Side chains at the interface between a nanobody and a Penicillium protein

The target was a DUF4219 domain-containing protein from Penicillium, possibly just one domain of it: METASILSATKGEKLKDETQWRTWFSRVRTYAKQKDVWELCDPDAVTAEVAAASPESERLTIRPEPRTKPRVPAYPEEGDAEEKRTWRDRMDLFKIEHSNWQIETKGLNDVNDFISTYIDPVHYLEVSPLETPYERLVYLKSRFGETVAYREEIRMKWRYFST

The starting binder was a 118-residue nanobody, numbered here sequentially rather than by an antibody scheme: EVQLVESGGGLVQPGGSLRLSCAASDYPLAFSDLGWYRQAPGKGREFVAAIMLNDSTDYADSVKGRFTISRDNSKNTVYLQMNSLRAEDTAVYYCAALTVRNLDTPYWGQGTQVTVSS

Computed backbone of the complex, before any changes:
Amino acid sequence: METASILSATKGEKLKDETQWRTWFSRVRTYAKQKDVWELCDPDAVTAEVAAASPESERLTIRPEPRTKPRVPAYPEEGDAEEKRTWRDRMDLFKIEHSNWQIETKGLNDVNDFISTYIDPVHYLEVSPLETPYERLVYLKSRFGETVAYREEIRMKWRYFST
Amino acid sequence: EVQLVESGGGLVQPGGSLRLSCAASDYPLAFSDLGWYRQAPGKGREFVAAIMLNDSTDYADSVKGRFTISRDNSKNTVYLQMNSLRAEDTAVYYCAALTVRNLDTPYWGQGTQVTVSS
């Protein structure tokens, strides 16, 4: 599709302040969707715990857990034929899981690089300690996103923590 | 794990002032929404003030105009300036942080006692 080409052709106006937020965020979201990792990056997604506690849970976007690096199954050197067949089946599954993990990890890294490429350099040091696209987008949305909606969301949360 | 330590509490006369501080030693507070809560004896914990990542602020009605929340990211510290203190402001004051890693569950400090007595 033309999404990456469109972002390249516009020379990617960099995020400097809130005036570029909507366009910039849309570009990041589109890029992350092309990498099949948007659900891991979406700053508006909530944990499964929060979704389960909310009466509006069917309307919430749930952030999935990122894949972890799978471990290579140990070969049963002293195993019988059944144990070695089981190991082969686990190796076949491991290869699939490892490939999926590699694809997802690269997608997340690509989104991190995309974010770094299209923010004003004055913000590089602010975002560099944040390891994931999710953390970066939460931070940048807080700084440059639409203030009214963000303020109302946070205002509700802070009062929720009262007892 | 984020560790928050409050300080600056004490005994003060009505109409007096105190400045509370809350420092983190293992997480940059620049990446947090920050707040202050208080709990009076026999009562629940109540919201006092918050400062967001974009430095916008919010206050409970009972403290608006008297209390000012601020932060100094270079010192990794959030402050609560409390002026025109009243007896009903007597409480243990807690700072709280909502980090970008988890906006749903705050980290809490241990609390600092503020006592306003005539």

The site was largely helical. The target's Trp158 and Phe161 met the nanobody's framework and CDR3, its Tyr139 lay against all three CDRs, and its Glu135, Arg155, Lys157 and Arg159 formed salt bridges with the binder. Nothing was measured in a lab: the structures were predicted, and each effect was judged by a computed score.

The first variant combined A50Y in CDR2 with L98N in CDR3, and predicted binding was weaker than at the start. The binder's Ala50 and Leu98 had both rested on the target's Trp158, with Leu98 also reaching Phe161. The variant could not be placed reliably, so crowding by tyrosine and the loss of a hydrophobic side chain were only possible explanations.

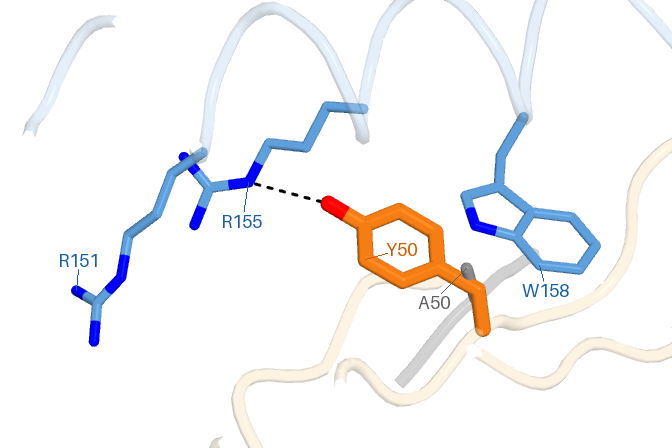
A50Y near the target's Arg151, Arg155 and Trp158, with the old side chain gray, the new one orange and target residues blue. In every panel, a dashed line is a polar contact in that particular model; some don't hold up in repeat predictions, and the text doesn't count them.

With A30I and D33Q, both in CDR1, computed binding went up sharply, and this variant became the current lead. Binder position 30 only grazed the target's Tyr139, before and after. Gln33 stayed against the target's Trp158 but lacked the aspartate's hydrogen bond to Tyr150. The contacts did not explain the gain, though a neutral amide may be cheaper to bury beside an aromatic ring than a charge.

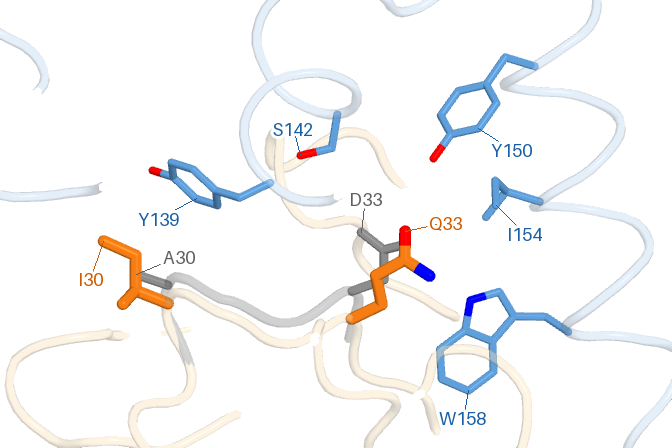
D33Q and A30I with the target's Tyr139, Tyr150 and Trp158.

F31Y in CDR1 and D104V in CDR3 were predicted to boost binding, and both were carried forward. Tyr31 kept the phenylalanine's contacts with the target's Glu126, Leu130 and Tyr139, lost Pro129, and added a hydrogen bond to the Glu126 backbone. Val104 kept only the target's Val50, giving up Val46, hydrogen bonds to Thr47 and a salt bridge with Lys157. Either the new hydroxyl or a nonpolar partner for Val50 could have helped.

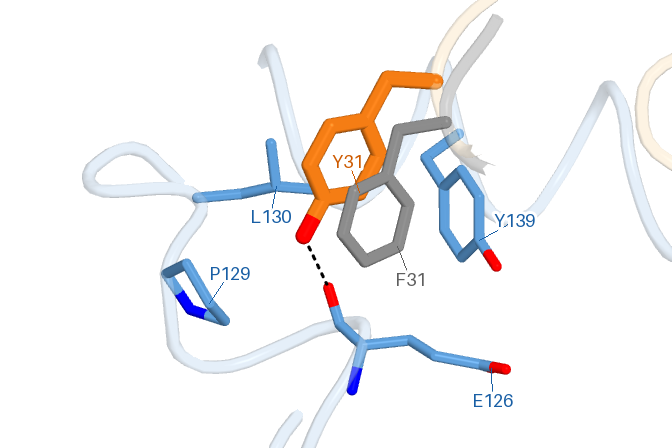
F31Y with the target's Glu126, Pro129, Leu130 and Tyr139.

A96V and P106R, both in CDR3, proved inferior to the current lead by the score. Val96 pressed more closely on the target's Trp158, while Arg106 kept proline's contact with Phe161 and added a hydrogen bond to the Lys157 backbone. However, the framework's Arg45 lost its hydrogen bonds to the target's Phe161 and Thr163, suggesting that local gains had unsettled the neighboring interface.

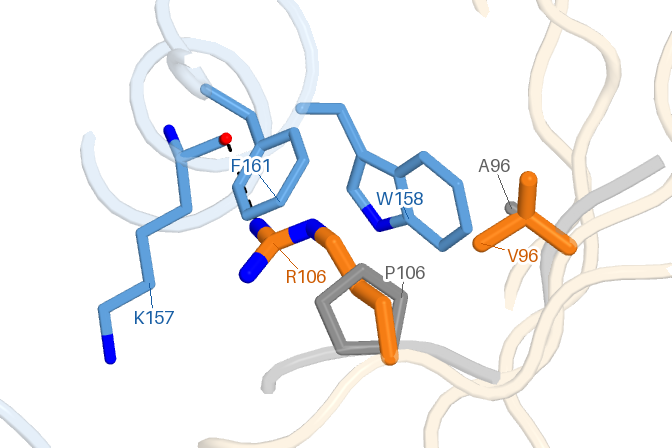
P106R and A96V with the target's Lys157, Trp158 and Phe161.

Pairing L53F in CDR2 with N102S in CDR3 made predicted binding much weaker. Phe53 still met the target's Tyr139 and Ser142 but, unlike leucine, missed Arg143, as did the binder's Asn54 next door. The shorter Ser102 lost asparagine's contact with the target's Val50. Both loops thus gave up contacts, and either could have been responsible.

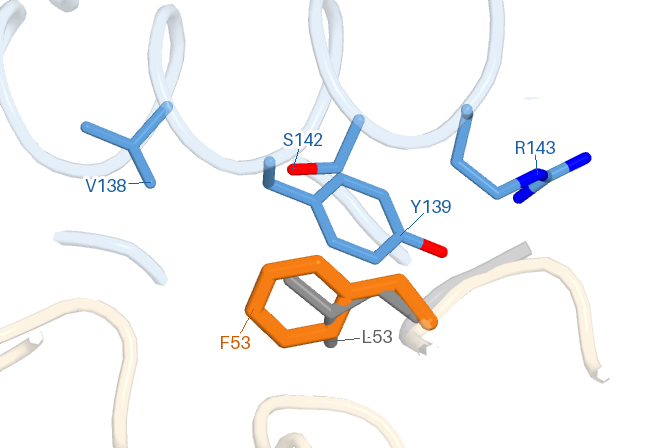
L53F with the target's Tyr139, Ser142 and Arg143.

L34Y in CDR1 with P106L was predicted to destabilize the complex considerably. Binder position 34 hardly reached the target's Trp158 either way, and Leu106 added Trp158 to its contact with Phe161. Yet the framework's Arg45 and Trp108 both let go of the target's Phe161. Position 34 usually points into a nanobody's core, and proline restrains a loop, so either substitution may have altered the binder's own shape.

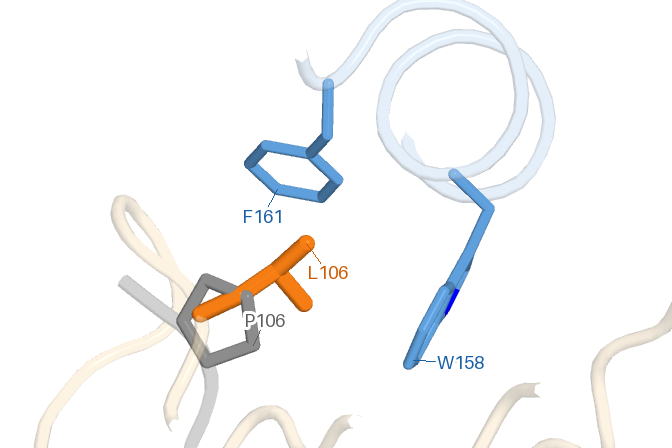
P106L with the target's Trp158 and Phe161.

For R101S and L103I in CDR3, computed binding went down. Serine could not replace Arg101's salt bridge with the target's Glu135. Ile103 kept the backbone hydrogen bond to the target's Lys157 but lay against Val46 instead of Val138. The missing charge pair was a plausible cause, although the shifted packing could have contributed.

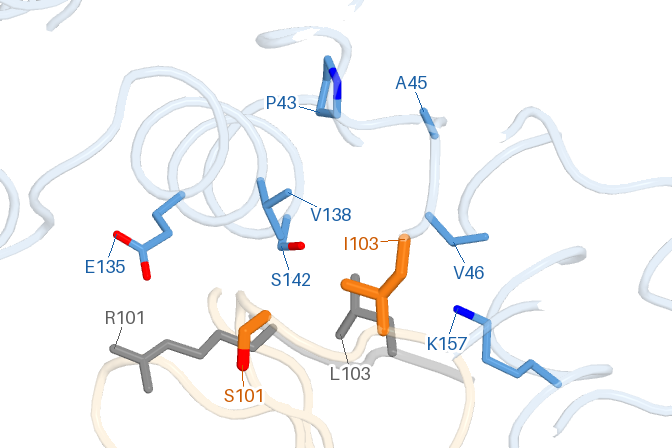
L103I and R101S with the target's Val46, Glu135, Val138 and Lys157.

L34F together with P106Y was far inferior by the score. Phe34 remained at the fringe of the target's Trp158. Tyr106 touched both Trp158 and Phe161 and hydrogen-bonded to the Lys157 backbone, but the binder's Arg45 again lost its bonds to the target's Phe161 and Thr163. Each replacement for Pro106 had added contacts and coincided with losses at Arg45, hinting that the compact proline let the framework sit properly.

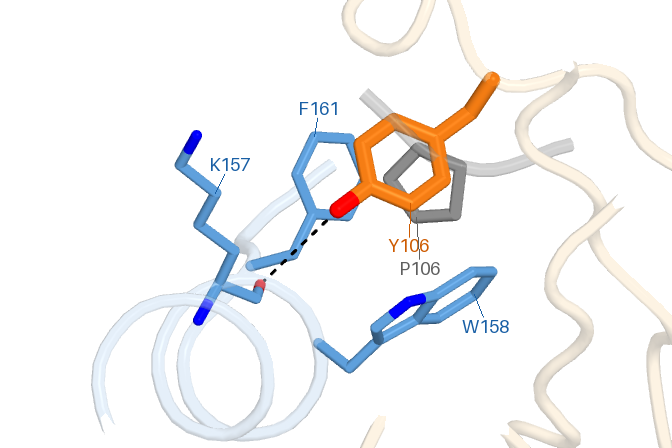
P106Y with the target's Lys157, Trp158 and Phe161.

G35A in CDR1 and D58Q in CDR2 left predicted binding about level, so the current lead stayed. Alanine's methyl group settled against the target's Trp158, which glycine had only brushed. Gln58 remained against the target's Arg155 but lost the salt bridges to it and Arg159. Either both changes mattered little, or they offset each other.

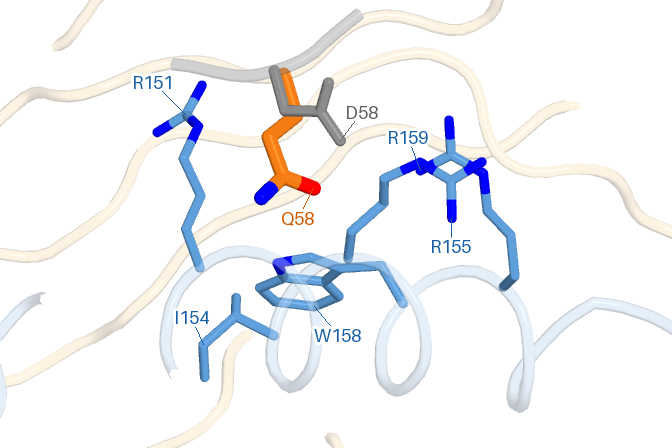
D58Q with the target's Arg155, Trp158 and Arg159.

L29V in CDR1 and T105F in CDR3 were predicted to stabilize the complex, and this variant became the current lead. Binder position 29 had no lasting target contact with either side chain. Thr105 had none either, but Phe105 spread over the target's Val50, Ala53 and Ser54, and the binder's Val104 gained Val46. A ring covering this largely nonpolar patch was the likelier explanation, though it was not tested alone.

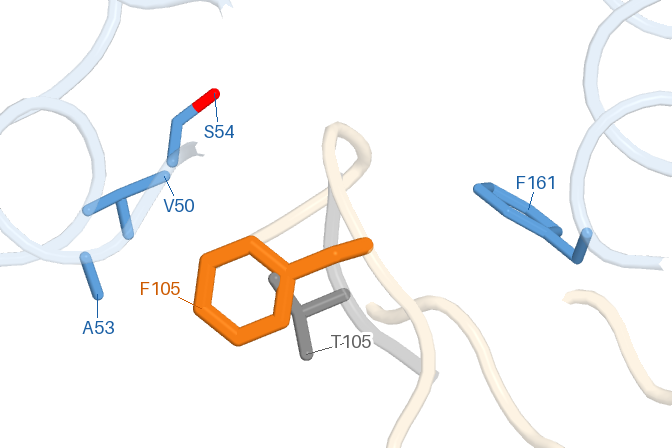
T105F with the target's Val50, Ala53, Ser54 and Phe161.

Computed binding went down steeply with G35N and, in CDR3, V100Y. Asn35, like glycine, scarcely met the target's Trp158. Valine had fitted against the target's Val138 and Tyr139, whereas Tyr100 kept Val138 and traded Tyr139 for Leu130 and Glu135. The binder's Arg45 also lost its bonds to the target's Thr163, so the extra bulk at either position may have shifted the nanobody.

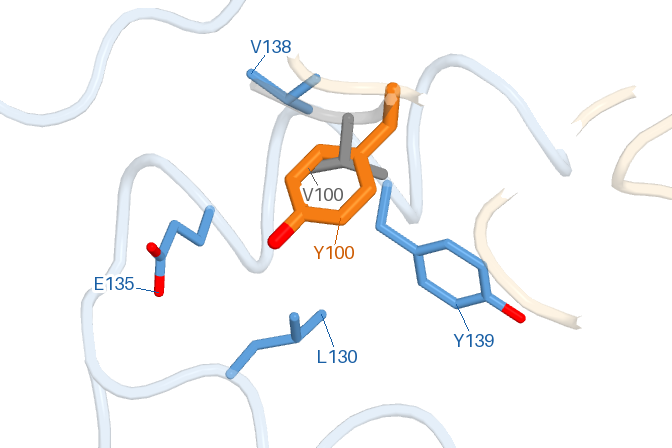
V100Y with the target's Leu130, Glu135, Val138 and Tyr139.

L34A with R101I was predicted to diminish binding greatly. Ala34 was still marginal to the target's Trp158, and Ile101 merely skimmed the target's Val50, Tyr134 and Glu135, with no salt bridge. Both replacements for Arg101 had now accompanied declines, consistent with a need for its charge. So had larger and smaller replacements for Leu34, suggesting a close fit within the binder.

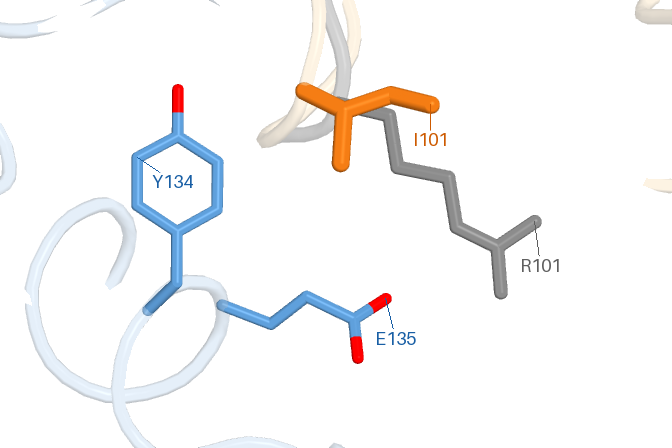
R101I with the target's Tyr134 and Glu135.

D58Q returned alongside Y59W in CDR2, and computed binding was essentially unchanged, leaving the current lead in place. Gln58 again exchanged salt bridges with the target's Arg155 and Arg159 for simple contact with Arg155. Trp59 kept the hydrogen bond to the target's Arg159, which came from the binder's backbone. This second neutral result suggested that those salt bridges contributed little, perhaps because water competes for such charges.

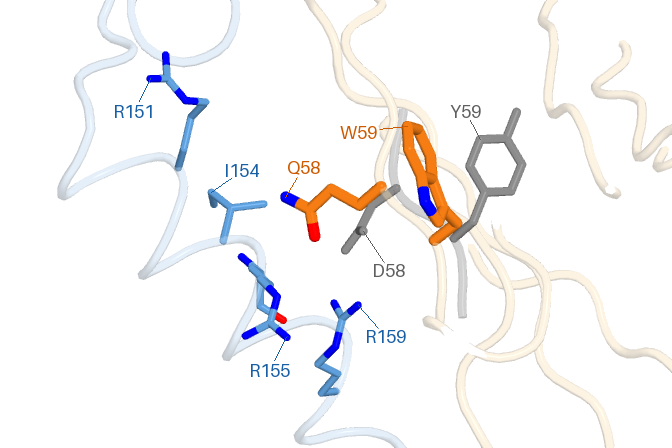
D58Q and Y59W with the target's Arg155 and Arg159.

Predicted binding was weaker with G35W and F105D. Trp35 lay against the target's Trp158, but Asp105 largely withdrew from the Val50, Ala53 and Ser54 patch that phenylalanine had covered. The framework's Arg45 and Phe47 also lost hydrogen bonds to the target's Thr163 and Ser162. A charge probably suited the patch poorly, and tryptophan may have been too large.

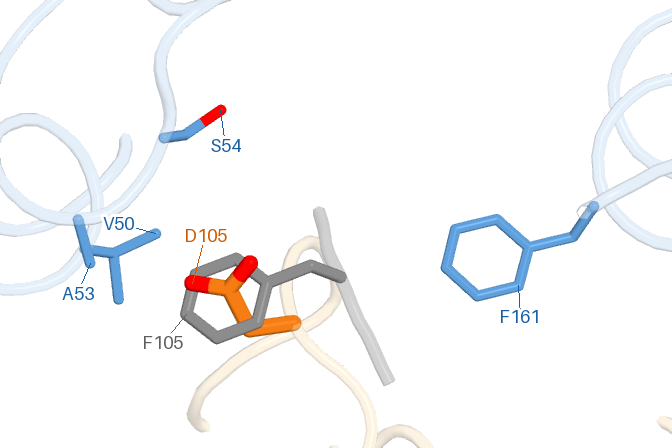
F105D with the target's Val50, Ala53, Ser54 and Phe161.

N54L and S56G, both in CDR2, were predicted to destabilize the complex markedly. Leu54 touched the target's Arg143 as asparagine had, and binder position 56 had no consistent contact before or after. The contacts offered no explanation, although a change in the loop's preferred shape was possible.

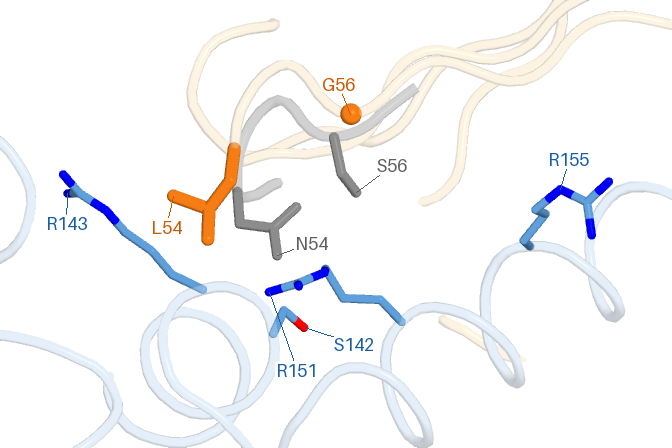
N54L and S56G with the target's Ser142, Arg143, Arg151 and Arg155.

The best design carried L29V, A30I, F31Y, D33Q, D104V and T105F. It was far superior to the start by the score, with a confidently predicted interface, and its sequence was: EVQLVESGGGLVQPGGSLRLSCAASDYPVIYSQLGWYRQAPGKGREFVAAIMLNDSTDYADSVKGRFTISRDNSKNTVYLQMNSLRAEDTAVYYCAALTVRNLVFPYWGQGTQVTVSS

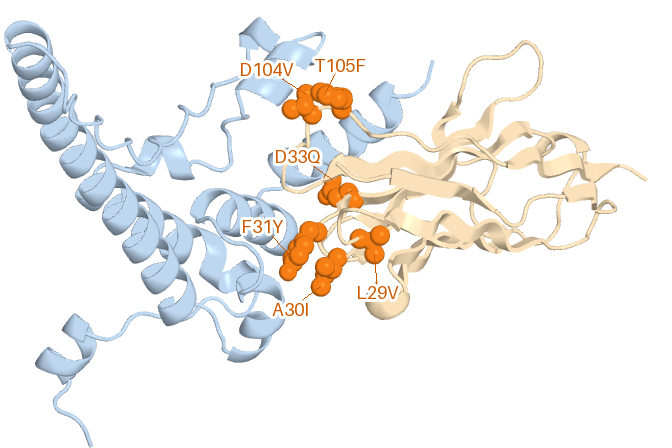
The final complex, with the target pale blue, the binder pale orange and the substituted side chains as orange spheres.

Since substitutions came in pairs, preferences at single positions remained inferences. The predictions favored surrounding the target's Trp158 and Phe161 with the binder's hydrophobic and aromatic Tyr37, Phe47, Ala50, Met52, Leu98, Pro106 and Trp108, plus a neutral Gln33, while Arg45 and Phe47 held the target's tail through hydrogen bonds. Around the target's Tyr139, they favored the aliphatic Leu53 and Val100, with Tyr31 bonding to the target's Glu126 backbone. The target's Val46, Val50 and Ala53 suited nonpolar partners, Val104 and Phe105, and its Glu135 suited the positive Arg101, whereas the binder's charge at 58 appeared dispensable.

The predictions argued against replacing the binder's Leu34 or Pro106, going beyond alanine at 35, placing aromatic rings at 50, 53 or 100, putting an acid at 105, or changing Asn54 and Ser56 together. Extra contacts were not favored when they came at the cost of the framework's hold on the target's tail.